# Minibinder design against a pRiA4b Orf3-like protein

The target is a plasmid pRiA4b Orf3-like domain-containing protein from Oxalobacteraceae.

Target sequence: MCIVFLSWREKVMSGIFTLSIECVGGRYLKAPYQFVIEAPVELTLGDLASRILEMVDFDGDHLDEFYLANGLRGKRTWFTPDGEWDEDDAHVMDLQLSVVFPLPKHKMLYYFYDVGASWCFQISKRGKETKSQPEIDYPCIVSETGVKPKEFGDGEDWD

Its binding site is largely acidic and built mostly from loops, with some strand and helix residues. The binder is a 74-residue helical minibinder that meets the site with helices 1 and 3.

Starting binder sequence: QRRKRAKRAIKRIIRRFYRKMLRLDPDEYPERLRDLVYALRDEFGEDDEELQAYIKQLMAELRLQLMLRAAERQ

Structure prediction before any mutation:
């Protein structure tokens, strides 16, 4: 709709975070995998989760969460403040990247998906906030390295 | 599709509930989980077998994830 486009154009000058996303765990993870995304600072963690799952072509049918820890096997913490939220609306998934970053010292951000397979992605911010470019649709994939993990394994293709 | 939207809504509700449950004593989990199952079945149509199976799947995941996180806090 034309009105929606005009409203979106007013946000073309949004700040951009560059995020590195590395698959660091999963039952069927066999090789290193990482990609880099440039995202508006207003992107929510829920939107980021959707983009991660889309990038790796996972179905998205499982329970997931974000958490902070000192490392993959570190003690997990959550960053939603008590008492600051509507009691029906305490959602990590609604937090914007601009609120999430910078992370607390010595903490890493993890996205955990599917307790059965225990897929885990480490998310880190690279560099400083940059300006959005008018010609680019954000968020966008800047690079991808390694072999995409297979959500359910690929035993048929082993050998 | 209508079913994909329902699945997303169910997942969103369960995520919210999971976060609230993390603040509670694990002794409260059985009753709270049971109440959630009934609420989800009532809201999303008891006559859609695929959605009912999805609710069952996510509730099993929720229970397991809660118990793992409770053990981790010990």
């Amino acid at each position: 709709m034309c009105i929606v486009f005009l409203s979106w154009r007013e946000k073309v000058m949004s700040g951009i975070f560059t995020l590195s996303i590395e698959c660091v765990g999963g039952r069927y993870l066999k090789a290193p995998y990482q990609f880099v995304i440039e995202a508006p600072v207003e992107l929510t963690l829920g939107d980021l989760a959707s983009r991660i799952l889309e990038m790796v072509d996972f179905d998205g049918d499982h329970l997931d969460e974000f958490y902070l820890a000192n490392g993959l096997r570190g003690k997990r913490t959550w960053f939603t403040p008590d008492g600051e939220w509507d009691e029906d609306d305490a959602h990590v998934m609604d937090l914007q990247l601009s609120v999430v970053f910078p992370l607390p010292k010595h903490k890493m951000l993890y996205y955990f998906y599917d307790v059965g397979a225990s897929w885990c992605f480490q998310i880190s911010k690279r560099g400083k906030e940059t300006k959005s470019q008018p010609e680019i649709d954000y968020p966008c994939i800047v690079s991808e390295t390694g072999v995409k993990p297979k959500e359910f394994g690929d035993g048929e293709d082993w050998d | 599709q209508r079913r994909k939207r329902a699945k997303r809504a169910i997942k969103r509700i369960i995520r919210r509930f999971y976060r609230k449950m993390l603040r509670l004593d694990p002794d409260e989990y059985p009753e709270r989980l049971r109440d959630l199952v009934y609420a989800l079945r009532d809201e999303f149509g008891e006559d859609d077998e695929e959605l009912q199976a999805y609710i069952k799947q996510l509730m099993a995941e929720l229970r397991l994830q809660l118990m793992l996180r409770a053990a981790e806090r010990q």

Every structure and binding outcome here is computed, and none has been measured. Each candidate adds mutations to the parent sequence, meaning the best binder so far, and is compared with it.

## Candidate 1

In this binder, Arg15→Pro, Arg23→Gly and Glu72→Asp greatly reduce predicted binding. On helix 1, Arg15 forms a salt bridge with target Asp64 and rests against target Met93. Proline does neither and may distort the helix. On helix 3, the shorter Asp72 loses contact with target Arg76, while binder position 23 is marginal before and after. Proline is a plausible cause, though it is not tested alone.

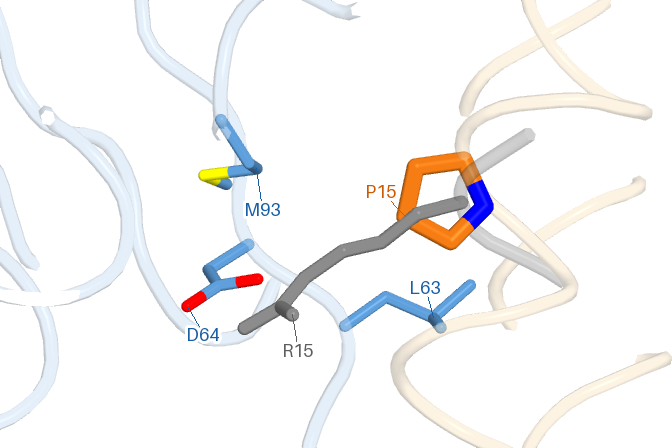
Arg15→Pro, with the old side chain gray, the new one orange and target Leu63, Asp64 and Met93 blue. Throughout, dashed lines are the polar contacts of just the one model drawn; a bond that most other predictions lack is treated as absent in the text.

## Candidate 2

Introduced into the binder, Tyr54→Asn and Glu72→Phe give a predicted affinity that is severely compromised. On helix 3, Asn54 keeps the hydrogen bond to the backbone of target Asp61 but lacks the ring that lay against it. Phe72 gives up target Arg76 and finds no lasting partner. Binder Tyr18 also loses target Glu65.

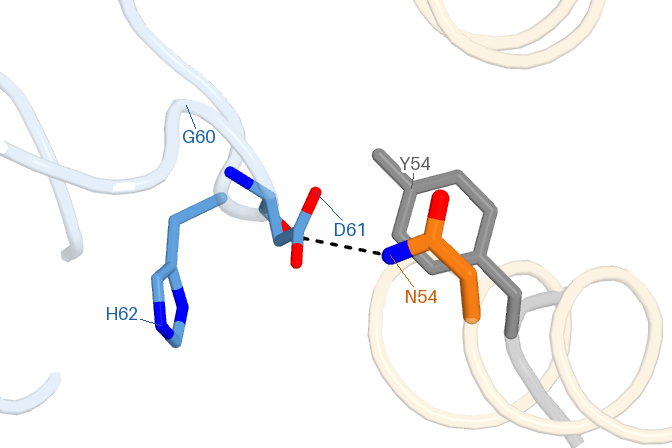
Tyr54→Asn beside target Gly60, Asp61 and His62.

## Candidate 3

Following Arg23→Gly, Leu58→Met and Arg69→Val, predicted affinity increases over the parent sequence. On helix 3, Met58 retains target His62 and also reaches target Leu63. Val69 keeps the contact with target Trp78, shedding both a salt bridge to target Glu65 and a like-charge approach to target Arg76. Gly23 stays peripheral. Better nonpolar packing and less repulsion may explain the gain. All three mutations are carried forward.

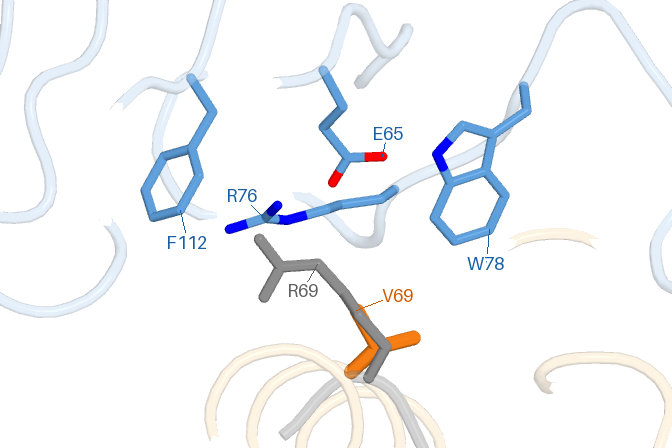
Arg69→Val among target Glu65, Arg76, Trp78 and Phe112.

## Candidate 4

The mutations are Arg19→Gly and Arg73→Met, and predicted affinity is roughly maintained. Binder Arg19 loses its contacts with target Trp78, Thr80, Asp82 and Gly83, and Met73 cannot keep the salt bridge to target Asp82. New bridges from binder Lys11 to target Asp64 and binder Arg16 to target Asp94 may compensate. The parent sequence stands.

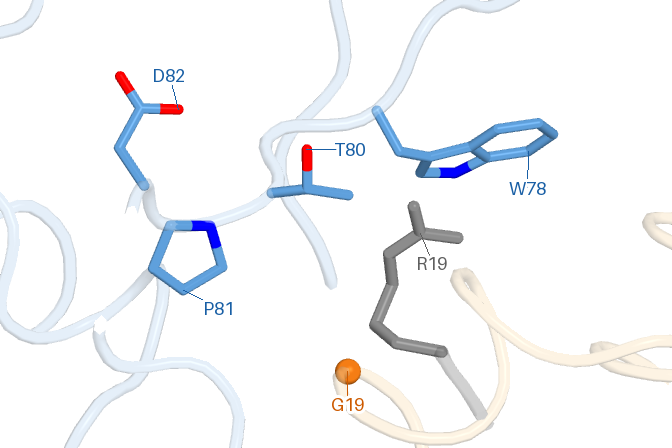
Arg19→Gly near target Trp78, Thr80 and Asp82.

## Candidate 5

Here Lys7→Glu, Arg16→Ile and Gln57→Asn are examined. Modelled binding is sharply diminished. The shorter Asn57 loses the hydrogen bonds to target Asp61 and His62, and Glu7 brings negative charge near that same aspartate. Ile16 still lies against target Trp85 and His91. The binder also shifts position, which makes the causes hard to separate.

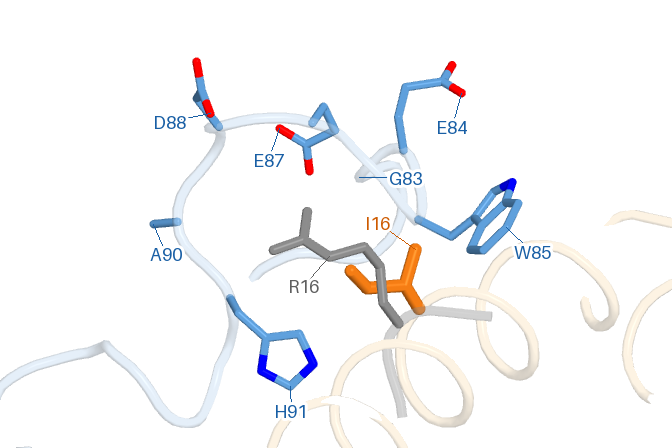
Arg16→Ile near target Trp85, Glu87 and His91.

## Candidate 6

Judged against the parent sequence, the variant with Met58→Tyr and Glu72→Met has a much looser predicted hold. Tyr58 keeps target His62 and Leu63 and adds Asp61, while Met72 loses target Arg76. Binder Tyr18 leaves target Glu65 for Trp78. The bulky new ring may disturb how the helices sit, despite touching more of the target.

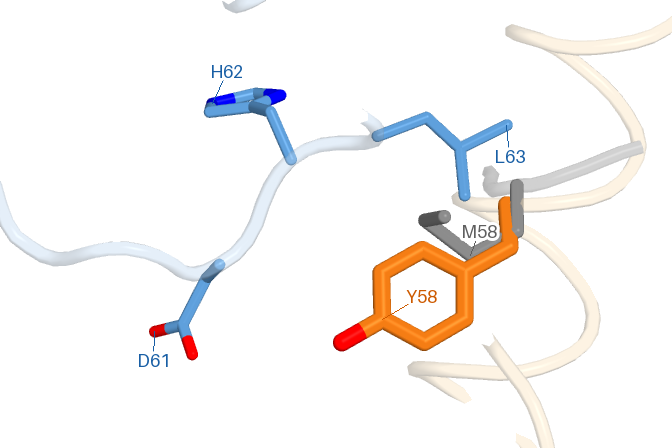
Met58→Tyr against target Asp61, His62 and Leu63.

## Candidate 7

In this binder, Arg19→Gln and Glu72→Gln boost predicted binding. Gln19 leaves target Asp82 and Gly83, fits against target Thr80 and His91, and hydrogen-bonds to that histidine and the backbone of target Ala90 and Val92. Gln72 exchanges its salt bridge with target Arg76 for a bond to that residue's backbone, lying along it and target Lys75. Neutral amides both donate and accept hydrogen bonds, which may suit these surfaces of mixed charge. Both mutations join the parent sequence.

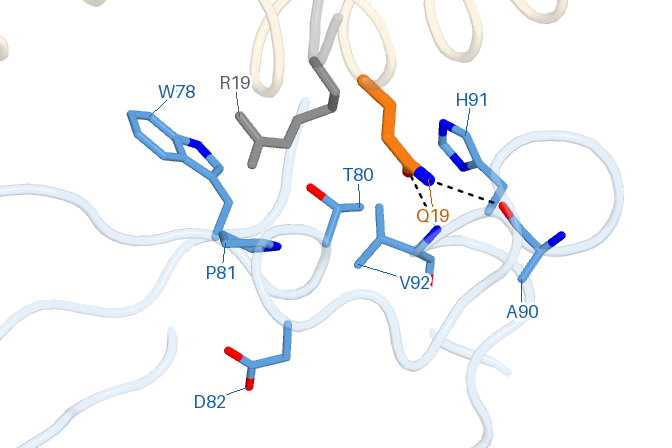
Arg19→Gln with target Thr80, Asp82, Ala90, His91 and Val92.

## Candidate 8

Introduced together, Arg2→Glu, Leu22→Arg and Gln65→Met give a computed affinity that is essentially conserved. Binder position 2 has no lasting contact either way. Arg22 keeps target Trp78 and adds a salt bridge to target Glu65. Binder Met65 touches that glutamate too, while retaining target Leu63 and Val115. The added contacts bring no evident benefit, and the mutations are not kept.

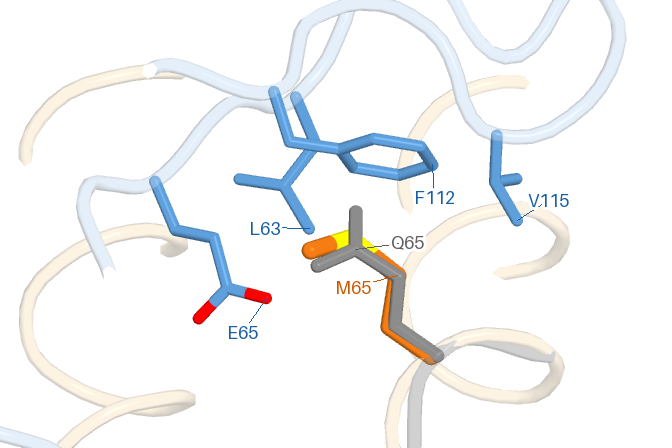
Gln65→Met among target Leu63, Glu65, Phe112 and Val115.

## Candidate 9

Following Tyr54→Gly and Glu61→Arg, predicted affinity decreases steeply. In the parent sequence, binder Glu61 hydrogen-bonds to target His62 and the backbone of target Leu63, while binder Tyr54 holds target Asp61. Arginine might seem a better neighbor for target Asp114, yet the variant cannot be placed reliably, so its contacts are unknown. Losing the glutamate's bonds or weakening helix 3 with glycine could each contribute.

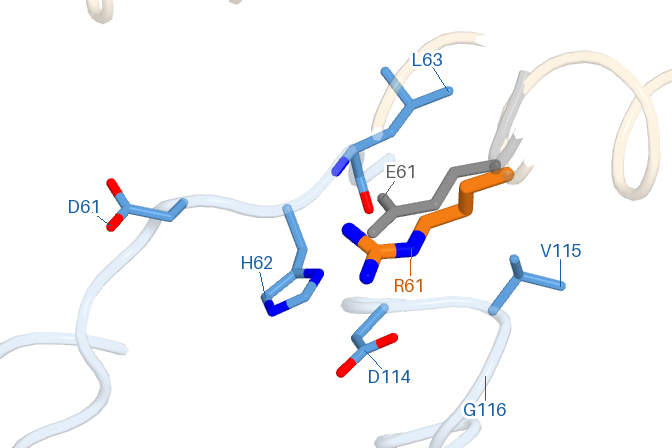
Glu61→Arg laid onto the parent's pose, near target His62, Leu63, Asp114 and Val115.

## Candidate 10

The mutations are Glu61→Leu, Val69→Arg and Gln72→Lys, and expected affinity is greatly worsened. No dependable binding geometry emerges. Leucine cannot reproduce the glutamate's hydrogen bonds, and the other changes would put positive charges near target Arg76. Either effect might unseat helix 3.

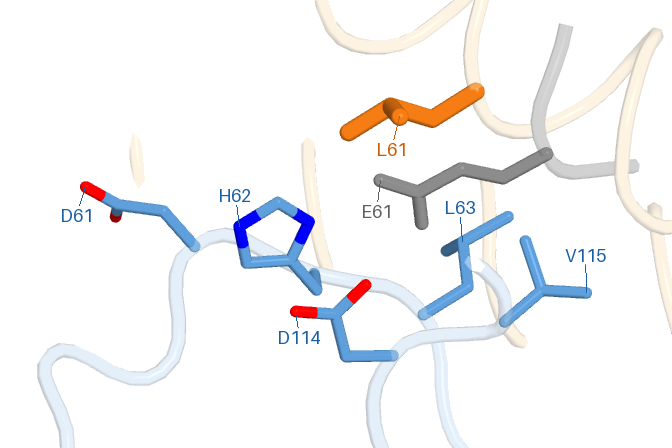
Glu61→Leu with target His62, Leu63, Asp114 and Val115.

## Candidate 11

Here Lys7→Phe, Val69→Glu and Arg73→Ala are examined. Predicted binding is strongly diminished. Binder positions 7 and 73 lose only glancing contacts. Glu69 keeps target Trp78 and pairs with target Arg76, but sits near target Glu65, mirroring the earlier arginine's conflict. Either charge appears to meet repulsion here. Binder Gln72 also loses its bond to the target backbone.

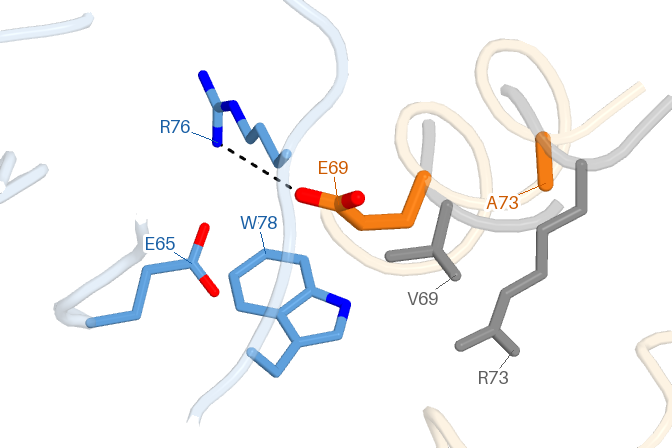
Val69→Glu and Arg73→Ala near target Glu65, Arg76 and Trp78.

## Candidate 12

Against the parent sequence, the variant with Arg15→Gln, Leu22→Arg and Gln57→Asp has a looser modelled hold. Gln15 replaces the salt bridge to target Asp64 with hydrogen bonds, and Asp57 loses target Asp61 and His62. Arg22 gains target Thr80 and Asp82, but binder Gln19 releases target Ala90 and His91. The losses seem to outweigh the gains.

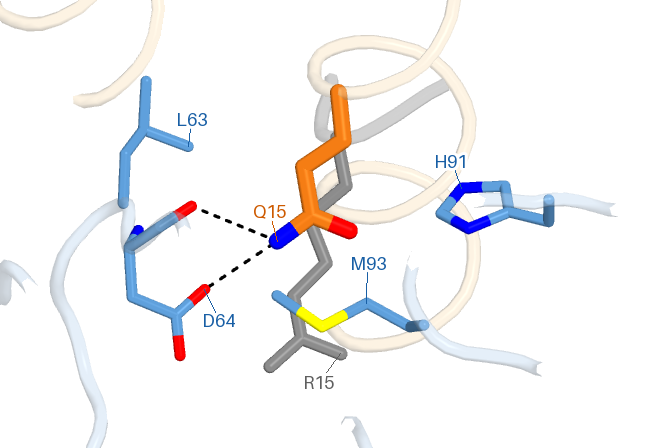
Arg15→Gln beside target Asp64, His91 and Met93.

## Candidate 13

In this binder, Lys11→Val and Arg16→Lys reduce predicted binding. From helix 1, Lys11 bonds to the backbone of target Gly60 and His62 and pairs with target Asp64, whereas valine merely rests on target Asp61. Lys16 keeps its charge but loses target His91 and Asp94, suggesting that side-chain shape matters too.

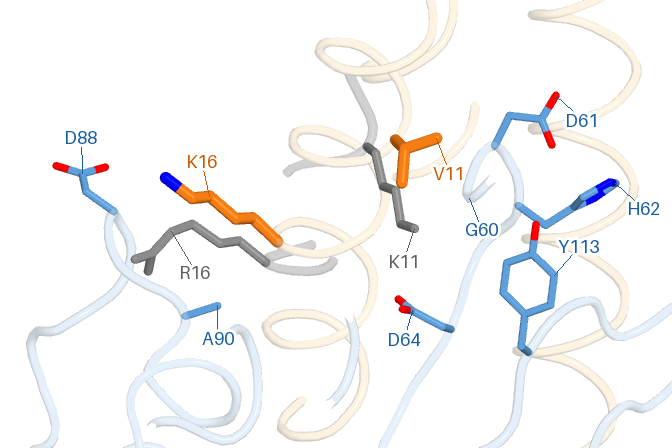
Lys11→Val and Arg16→Lys with target Gly60, Asp61, His62, Asp64 and Asp88.

## Candidate 14

Introduced into the binder, Gln19→Met, Glu61→Thr and Leu64→Glu leave predicted affinity badly compromised. The binder's placement is uncertain, so any explanation rests on the parent's contacts. Met19 lacks the amide that bonds around target His91, Thr61 may be too short to reach target His62 and Leu63, and Glu64 puts a charge where leucine met target Val115.

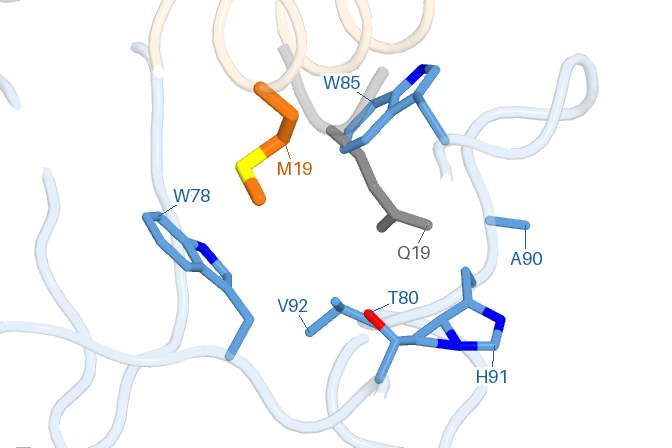
Gln19→Met with target Thr80, Ala90, His91 and Val92.

## Candidate 15

Following Gln57→Tyr and Glu61→Ile, computed affinity falls far below that of the parent sequence. The original residues lie a turn apart on helix 3, and both bond to target His62 and the adjacent backbone. A bulky ring and a branched nonpolar side chain probably dismantle that network, although no trustworthy model of the complex confirms it.

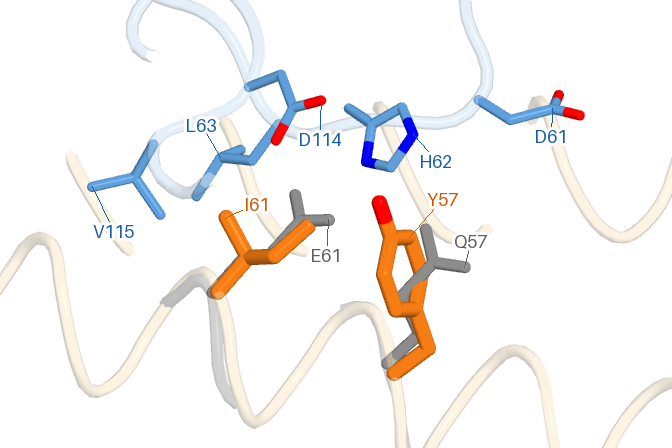
Glu61→Ile and Gln57→Tyr laid onto the parent's pose, beside target Asp61, His62 and Leu63.

## Candidate 16

The mutations are Arg15→Ala and Leu22→Phe, and predicted affinity is much worse. Ala15 loses target Asp64 and Met93 and only grazes His91. Phe22 retains target Trp78 and adds Thr80, while binder Leu62 slips off target Leu63. Losing Arg15 is the likelier cause, since every candidate replacing it fares worse, though always alongside other mutations.

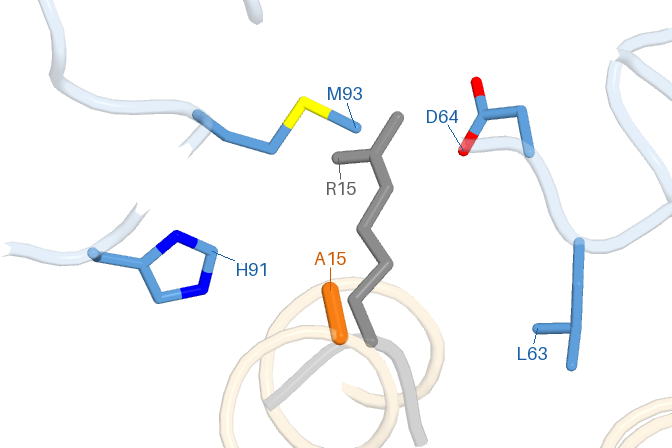
Arg15→Ala near target Asp64, His91 and Met93.

## The best design

Candidate 7 is the best overall, with a confidently modelled interface and far better predicted binding than the start. It carries Arg19→Gln, Arg23→Gly, Leu58→Met, Arg69→Val and Glu72→Gln.

Final sequence: QRRKRAKRAIKRIIRRFYQKMLGLDPDEYPERLRDLVYALRDEFGEDDEELQAYIKQMMAELRLQLMLVAAQRQ

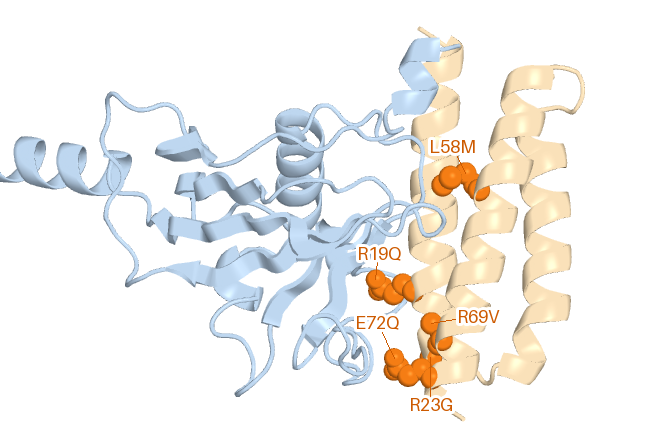
The final complex, with the target pale blue, the binder pale orange and side chains that differ from the start as orange spheres.

## What this target wants

The predictions favor a polar grip on the target stretch from Gly60 to Glu65. Binder helix 1 supplies long cations, Lys11 and Arg15, for target Asp64, plus Tyr18 for target Glu65. Helix 3 supplies the ring of Tyr54 and the hydrogen bonds of Gln57 and Glu61 around target Asp61 and His62.

Nonpolar side chains fill in beside them: binder Ile14, Met58 and Leu62 cover target Leu63, binder Leu64 meets target Val115, and binder Leu22 and Val69 meet target Trp78. Glutamines at binder positions 19 and 72 are favored as a pair, both bonding to target backbone, while binder Arg16 reaches target His91 and Asp94.

The predictions disfavor replacing binder Lys11, Arg15, Tyr54 or Glu61, shortening Gln57, charging position 69, or making position 72 nonpolar. Extra salt bridges do not reliably help, even on this acidic site. Because every candidate combines mutations, each single-position preference remains an inference.